User: The target is a 14.7 kDa ribonuclease H-like protein from Bacteria candidate phyla, possibly just one domain of it: MLLLYTDGGSRGNPGPAAIGAVLYSETQQLLDFAAEYKGVLTNNQAEYLGLLAGLDLAKKHANESLTVYMDSELVVKQMKGEYKVKHPDIIPLKAKVDSILVNFSQVNFVHIERAKNKFADKLVNIALDSAANA

The starting design is a 66-residue minibinder: QIDEDLIELMSQLLDNIADLNKELLEMEKSEDGDEEKKKELRERIDEFKKKVMKLYDRIFKARFRR

The two are predicted to dock like this:
């Protein structure tokens, strides 16, 4: 089983946006991470792009189960099928997420408090700060 | 090695990774892509990521798992 923490955020909605993703083994060994500036996006677009970046890290471990931790309750509920995705900018991102999820034997989505997503959040802020200094 | 020096080094490596990823994004947007340069940036990113993972295991692994 793999543990994936993702985050995405923007400074403004829309505004400069970045993603952070952190992948751990079941024994909590750090396997991989990403921190990427993504251009101008909404907060929700950034969250989905963070999830996509994290899934790209995890898919090297095909046929594993995966637990995904996010501090966006909206995205978690959308991925669990509890809320419908209706926004035209999010529909294609959700579809791309769904297409990658088939690489895993099982995927669970868990909402966590932002205070428990600190490394992914730090990665987002590092990427945003780097973009601001350009 | 002092833990504070290792934390500062990890932070600097993360900043370098963020800068390189931004440069890749700008090259893709401008279509001024030198494919050899993009390959060099990706390789440098991978080198920095390996260093961060080693430092993380030494300093932070338990603090960020939840």
């Amino acid at each position: 089983m793999l543990l994936l923490y993702t985050d995405g955020g923007s400074r403004g909605n829309p505004g400069p946006a970045a993603i952070g993703a952190v992948l751990y083994s079941e024994t909590q060994q750090l396997l991989d991470f990403a921190a990427e500036y993504k251009g101008v996006l909404t907060n929700n677009q950034a969250e989905y792009l963070g999830l996509l970046a994290g899934l790209d890290l995890a898919k090297k471990h095909a046929n594993e189960s995966l637990t995904v931790y996010m501090d966006s309750e909206l995205v978690v509920k959308q991925m669990k099928g509890e809320y419908k995705v209706k926004h035209p900018d999010i529909i294609p991102l959700k579809a791309k997420v769904d297409s990658i999820l088939v690489n895993f034997s099982q995927v669970n989505f868990v909402h966590i408090e932002r205070a428990k997503n600190k490394f992914a959040d730090k990665l987002v802020n590092i990427a945003l700060d780097s973009a601001a200094n350009a | 090695q002092i833990d504070e020096d290792l934390i500062e080094l990890m932070s600097q490596l993360l900043d370098n990774i963020a800068d390189l990823n931004k440069e890749l994004l700008e090259m893709e947007k401008s279509e001024d892509g030198d494919e050899e340069k993009k390959k060099e940036l990706r390789e440098r990113i991978d080198e920095f990521k390996k260093k961060v993972m080693k430092l993380y295991d030494r300093i932070f692994k338990a603090r960020f798992r939840r």

Where do they meet?

Reply: The binder's two helices lie against a target surface made of strands, including D32 to K38, and a helical stretch from F119 to A131. Binder helix 1 reaches both parts, while helix 2 sits mainly near the target's Y24 and L30 to F33. Every structure and every binding change here is a computed prediction, with nothing measured. Each step mutates the incumbent, meaning the leading design at that point, and is compared with it.

User: How does R to Q at position 66 alter the way the binder recognises the target?

Reply: Predicted recognition is essentially unchanged, so the starting design stays. R66 ends the binder and has no lasting contact with the target. The variant cannot be placed reliably, so what Q66 does is unknown.

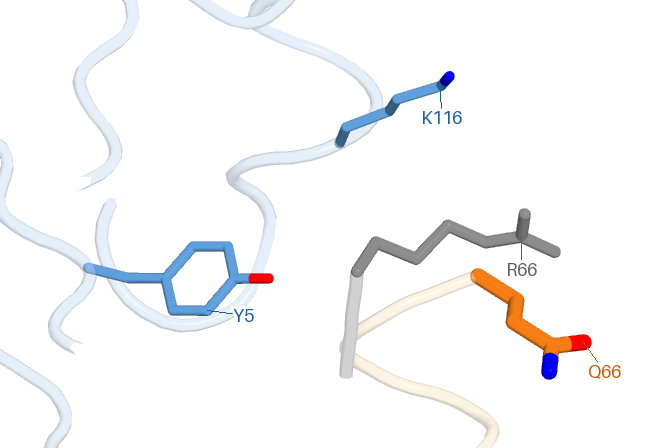
R to Q at position 66, overlaid on the earlier pose near the target's Y5 and K116, with the old side chain gray, the new one orange and target residues blue. Here and below, any dashes link polar atoms that lie close in one sampled model; the discussion ignores those that don't recur across predictions.

User: Quick check on R to H at position 65: gain, loss, or wash?

Reply: A predicted wash, and it is not kept. R65, in the same tail, only grazes the target's T27 and Q28, so there may be little to lose. This variant's placement is also uncertain.

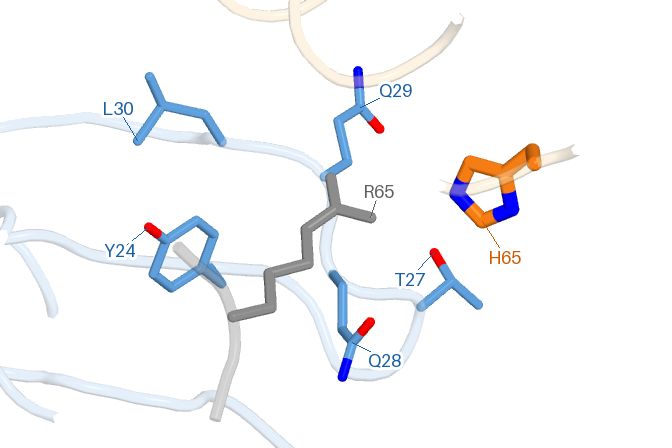
R to H at position 65, overlaid on the earlier pose beside the target's Y24 and T27 to L30.

User: Is K to Y at position 22 a help, a hindrance, or neither?

Reply: A large predicted help, and it becomes the incumbent. On helix 1, K22 rests against the target's A131 and A134. Y22 keeps both and also reaches the target's Y37. Its broad ring probably covers these small nonpolar and aromatic side chains better than a flexible, charged lysine can.

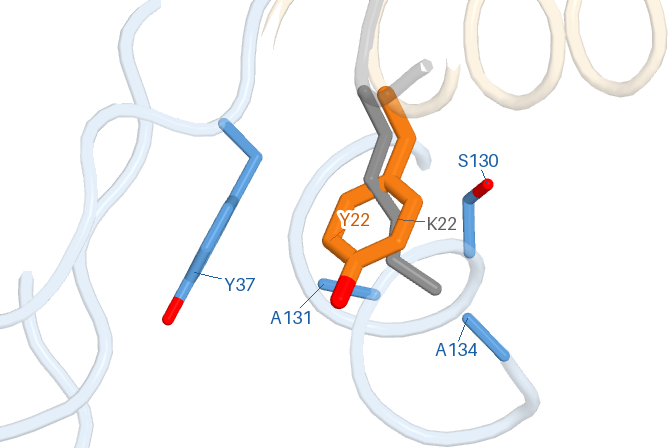
K to Y at position 22, with the target's Y37, S130, A131 and A134.

User: How does a variant with L to I at position 14, D to A at position 15 and Y to E at position 22 stack up against the incumbent?

Reply: Behind it in predicted binding, so it is dropped. I14 retains the target's F33, L123 and I126, and position 15 stays peripheral, but E22 merely brushes Y37 and A131. The binder's A18 also loses I126, and its D19 and N21 lose backbone-mediated hydrogen bonds to S130 and A35. Swapping the ring for a charge is a plausible cause, though it is not isolated.

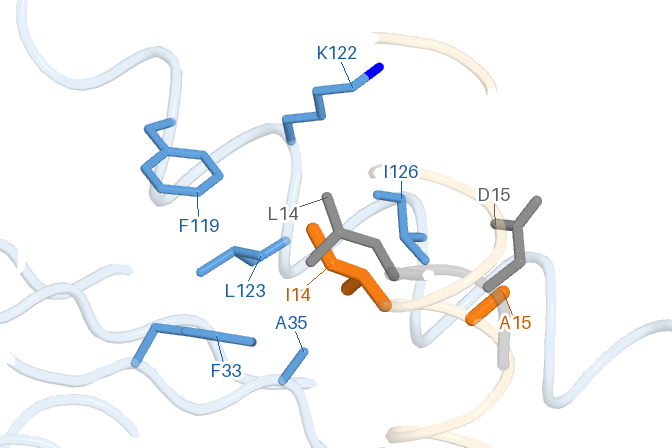
L to I at position 14 and D to A at position 15, with target residues including F33, L123 and I126.

User: What does K to E at position 49 do to recognition?

Reply: It is predicted to stay about the same, and K49 remains. From helix 2, K49 forms a salt bridge with the target's D32, hydrogen-bonds to the backbone of F33 and leans on that residue. E49 holds none of these, and the binder sits differently. An acid could be repelled by D32, but the contacts do not explain why the result is level.

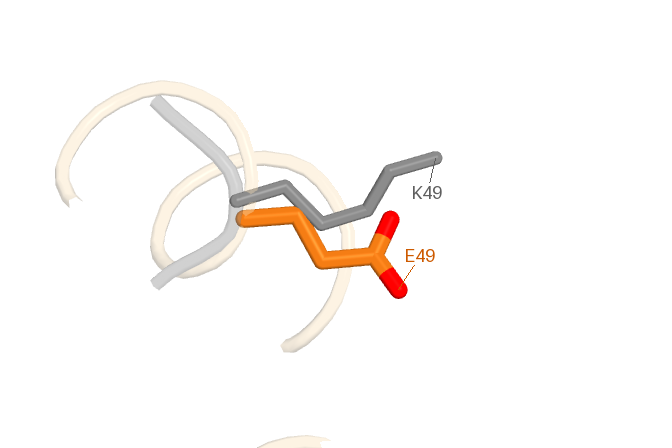
K to E at position 49, with the old binder overlaid on the new pose and no target residue close enough to draw.

User: Gain, loss, or wash for L to P at position 14, A to K at position 18 and K to R at position 49?

Reply: A large predicted loss, so it is discarded. The original residues touch the target's F33, L123, I126 and D32, whereas the variant has no dependable placement. Proline may disrupt helix 1, and lysine may be too long for the spot beside I126, but the blame cannot be divided.

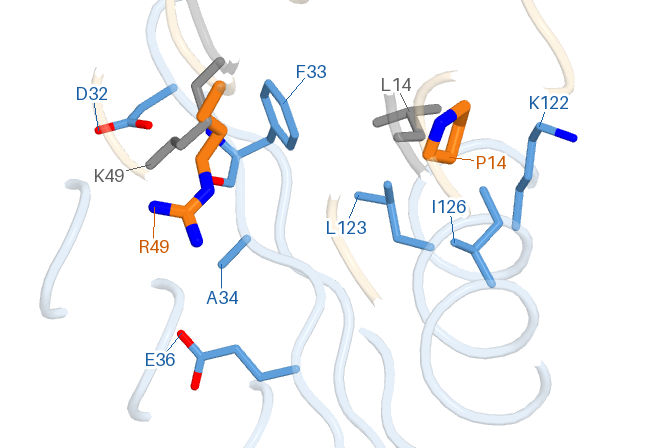
L to P at position 14 and K to R at position 49, overlaid on the earlier pose near target residues including D32, F33 and I126.

User: What is the verdict on A to L at position 18?

Reply: A severe hindrance, by prediction, and A18 stays. The alanine nestles against the target's I126, while the leucine variant cannot be positioned with confidence. Helix 1 may lie too close to the target here to admit a larger side chain.

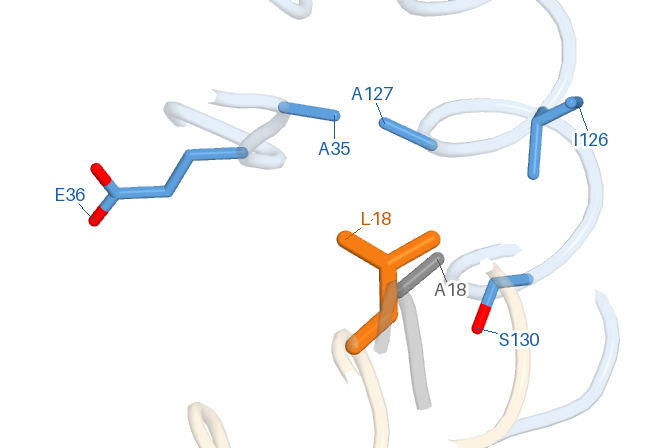
A to L at position 18, with the target's A35, E36, I126, A127 and S130.

User: How does L to W at position 25 compare with the incumbent?

Reply: Far ahead in predicted binding, and it takes over, carrying Y22 with it. In the outgoing incumbent, L25 contacts only the target's Y37, whereas W25 spreads across Y37, K38 and G39. Glycine has no side chain, so a flat ring can probably settle close to the strand there and bury more surface.

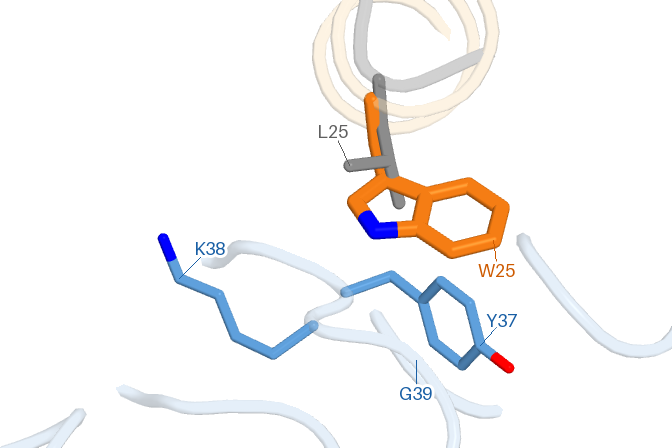
L to W at position 25, with the target's Y37, K38 and G39.

User: With W25 in place, how does A to L at position 18 affect recognition?

Reply: Predicted recognition worsens sharply, and the mutation is rejected. L18 keeps the alanine's contact with the target's I126 and its backbone hydrogen bond to S130, and adds A35 and A127. However, the binder's N21 loses the target's E36, and its M53 loses L31. The extra bulk seems to gain local contact at the expense of the wider fit.

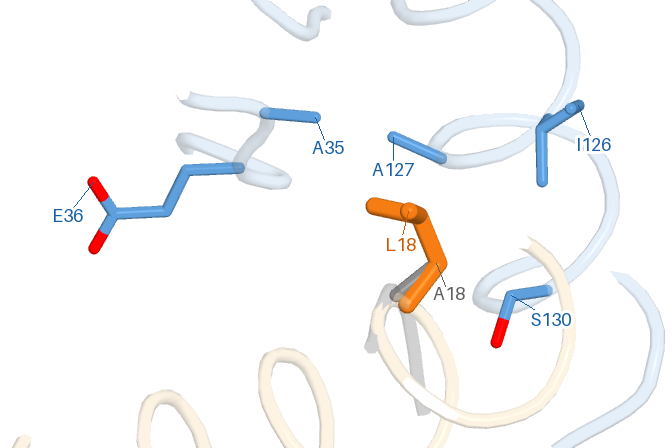
A to L at position 18, surrounded by the target's A35, E36, I126, A127 and S130.

User: Quick check on L to I at position 14, K to I at position 38 and E to R at position 43?

Reply: A predicted wash, so the incumbent holds. I14 keeps the target's F33 and I126 and trades L123 for F119, which the binder's Y56 no longer contacts. Binder positions 38 and 43, on helix 2, make no stable contact before or after. It looks like a reshuffle of similar nonpolar contacts.

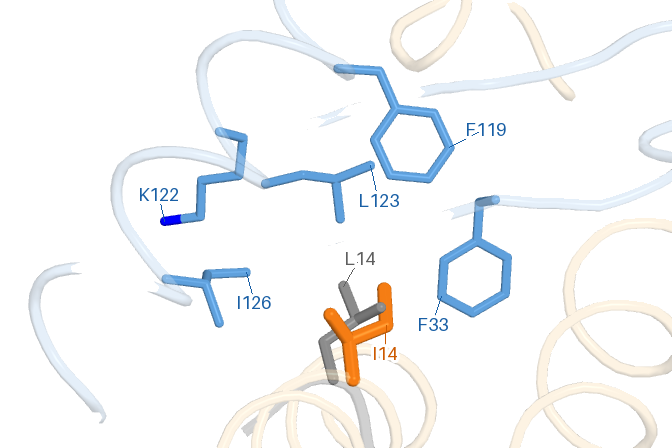
L to I at position 14, with the target's F33, F119, K122, L123 and I126.

User: Do L to Y at position 14, N to Y at position 21 and Y to V at position 22 help or hinder?

Reply: Together they are predicted to hinder greatly, and none is kept. Y14 meets the same target residues as leucine. Y21 lies against the target's A35 and E36 but lacks the asparagine's hydrogen bond to the A35 backbone. V22 touches S130 and A131, giving up Y37 and A134. The binder shifts, and its Y56 loses both F119 and the hydrogen bond to Y24. Crowding and lost contacts could each contribute.

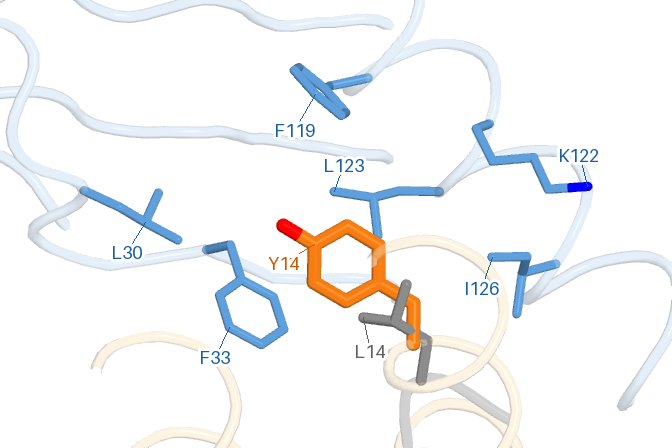
L to Y at position 14, with target residues including F33, F119, L123 and I126.

User: How does W to F at position 25 stack up?

Reply: Roughly level in predicted binding, so W25 remains. F25 covers the same target residues, Y37, K38 and G39. This suggests that a flat aromatic face is what counts, rather than tryptophan's second ring or its nitrogen.

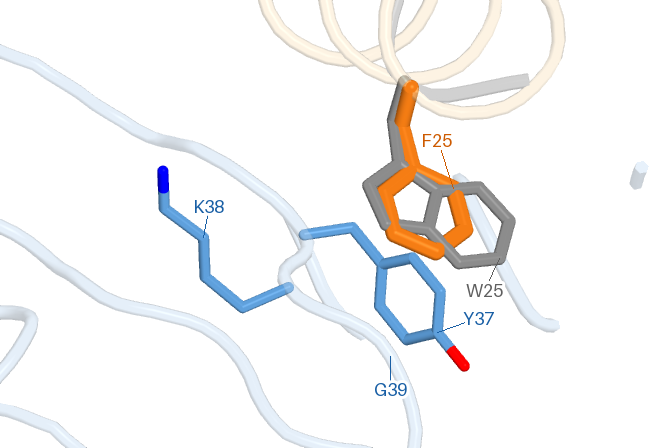
W to F at position 25, with the target's Y37, K38 and G39.

User: How does recognition respond to S to M at position 11, M to V at position 53 and F to M at position 60?

Reply: It is predicted to improve, and all three enter the incumbent. S11 hardly reaches the target's K122, whereas M11 lies against it, plausibly along the lysine's nonpolar stem. V53 keeps the target's L30 but gives up the methionine's contacts with L31 and F33. Position 60 has no persistent contact either way. The M11 contact is an appealing explanation, but no mutation here is tested alone.

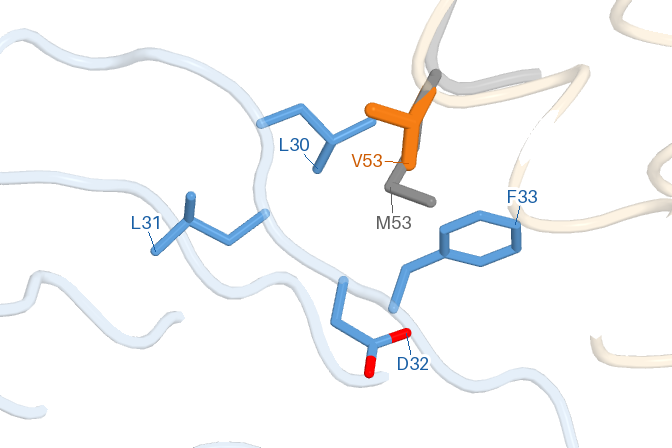
M to V at position 53, with the target's L30, L31, D32 and F33.

User: Gain, loss, or wash for D to H at position 15, K to P at position 49 and V to I at position 52?

Reply: A heavy predicted loss, so the incumbent stands. The binder adopts a different pose, with position 15 grazing the target's Q29 instead of I126. P49 loses the lysine's hold on D32 and F33, and I52 only skims F33, where valine sat firmly. Since glutamate at 49 gives up the same contacts with little cost, a proline distorting helix 2 is a reasonable but unproven suspect.

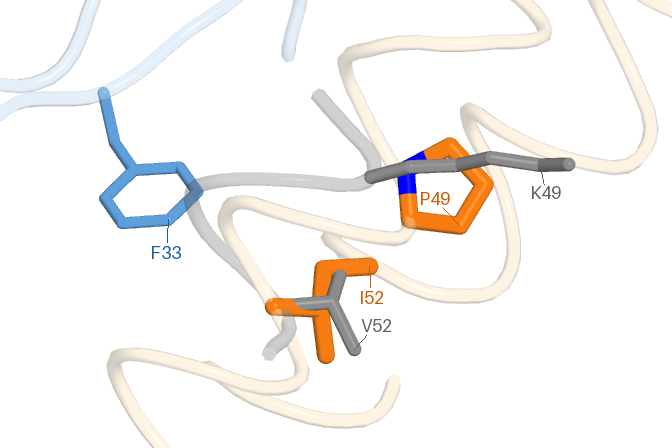
K to P at position 49 and V to I at position 52, with the old binder overlaid on the new pose beside the target's F33.

User: Is D to K at position 15 a help, a hindrance, or neither?

Reply: Neither, according to the prediction, and D15 stays. Both side chains just brush the target's I126, though the binder's M11 now contacts it too. Charge seems to matter little at this edge of the interface.

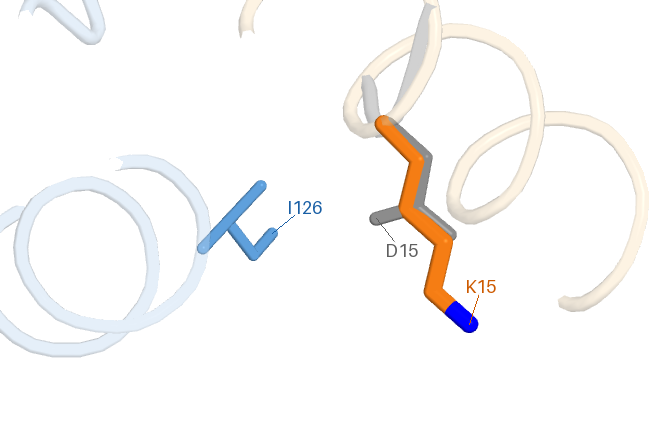
D to K at position 15, with the target's I126.

User: Where does a variant with D to H at position 19, Y to A at position 22 and V to I at position 52 stand?

Reply: Far behind the incumbent in predicted binding, and it is set aside. H19 touches the target's S130 without the aspartate's hydrogen bonds, and the binder's A18 loses its backbone bond to that serine. A22 gives up Y37 and scarcely reaches A131 and A134, while I52 still rests on F33. The damage probably lies around positions 19 and 22, but their shares are unknown.

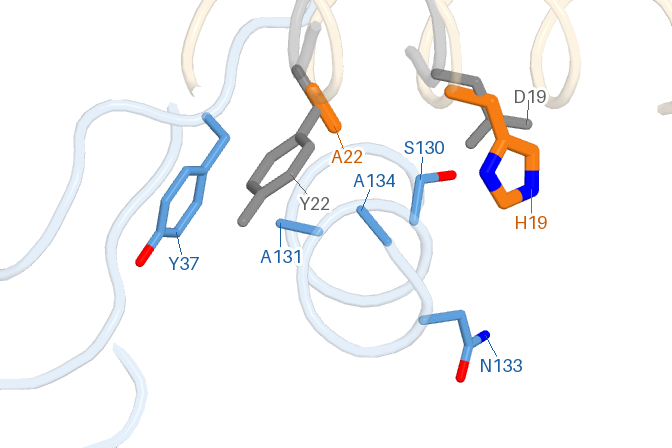
Y to A at position 22 and D to H at position 19, with target residues including Y37, S130, A131 and A134.

User: How does L to I at position 14, by itself, alter recognition?

Reply: Predicted recognition is about the same, and L14 is retained. I14 keeps the target's F33, L123 and I126 and adds F119, while hydrogen bonds from the binder's A18 to S130 and Y56 to Y24 disappear. This nonpolar patch appears to accept either isomer.

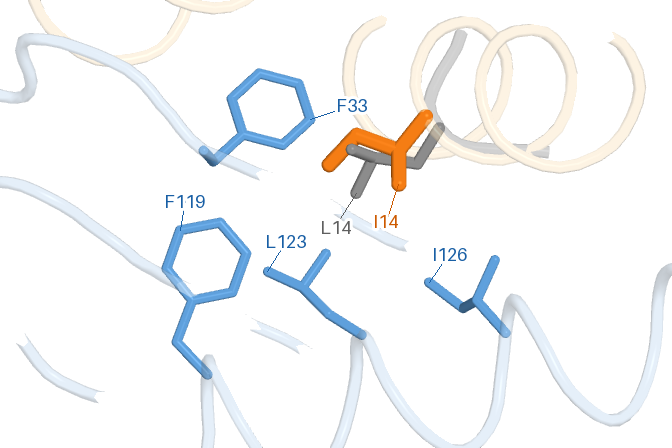
L to I at position 14, with the target's F33, F119, L123 and I126.

User: Quick check on K to E at position 61?

Reply: A predicted wash, and it is not adopted. Neither residue, late in helix 2, engages the target steadily, which probably explains why reversing the charge matters so little.

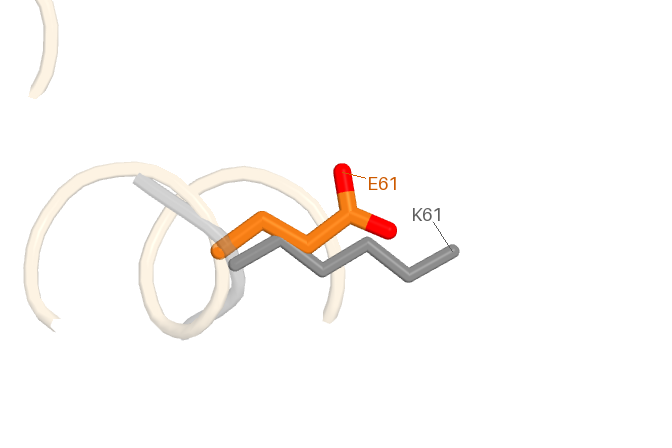
K to E at position 61, with no target residue close enough to draw.

User: And the verdict on A to K at position 62?

Reply: Neither help nor hindrance in the prediction, so A62 stays. This helix 2 position has no regular target contact with either side chain, so the added length and charge presumably go into solvent.

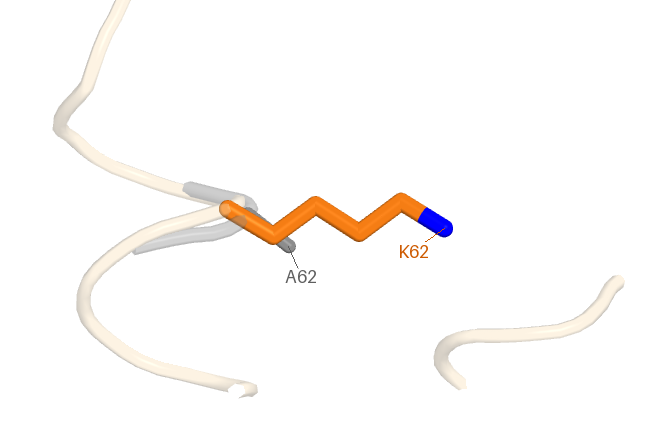
A to K at position 62, with no target residue close enough to draw.

User: Which design comes out best overall?

Reply: The one carrying M11, Y22, W25, V53 and M60. Its predicted binding is far better than the starting design's, and its interface is modelled with confidence. Its sequence is: QIDEDLIELMMQLLDNIADLNYELWEMEKSEDGDEEKKKELRERIDEFKKKVVKLYDRIMKARFRR

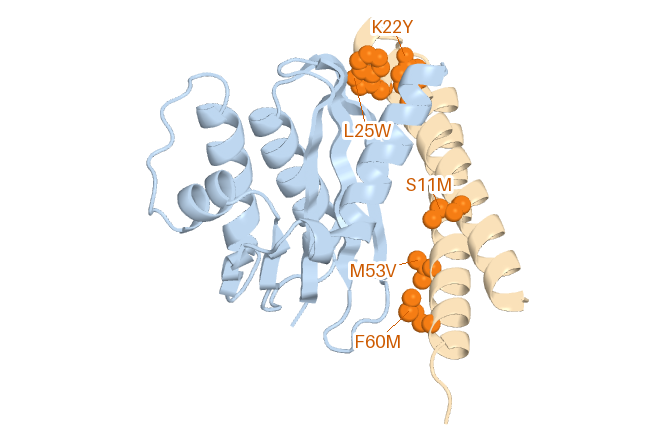
The whole final complex, with the target pale blue, the binder pale orange and the side chains that differ from the start as orange spheres.

User: What does this target want from a binder?

Reply: The predictions most clearly favor aromatic side chains on helix 1: tyrosine at 22, spanning the target's Y37, A131 and A134, and tryptophan or phenylalanine at 25, across Y37 to G39. They favor a small alanine at 18, and leucine or isoleucine at 14 against F33 and I126. D19 and N21 supply hydrogen bonds to the target's S130 and A35 and seem worth keeping, though neither is changed alone. M11, V53 and M60 are supported only as a group.

The binder's I17, V52 and Y56 complete the modelled interface around the target's F33, Y24, L30 and F119. K49 pairs with the target's D32, although that bridge is not shown to be essential. Charge changes at binder positions 15, 61 and 62 and in the tail make little predicted difference. The predictions argue most directly against bulk at 18 and, from combined mutations only, against prolines within the helices or giving up the ring at 22.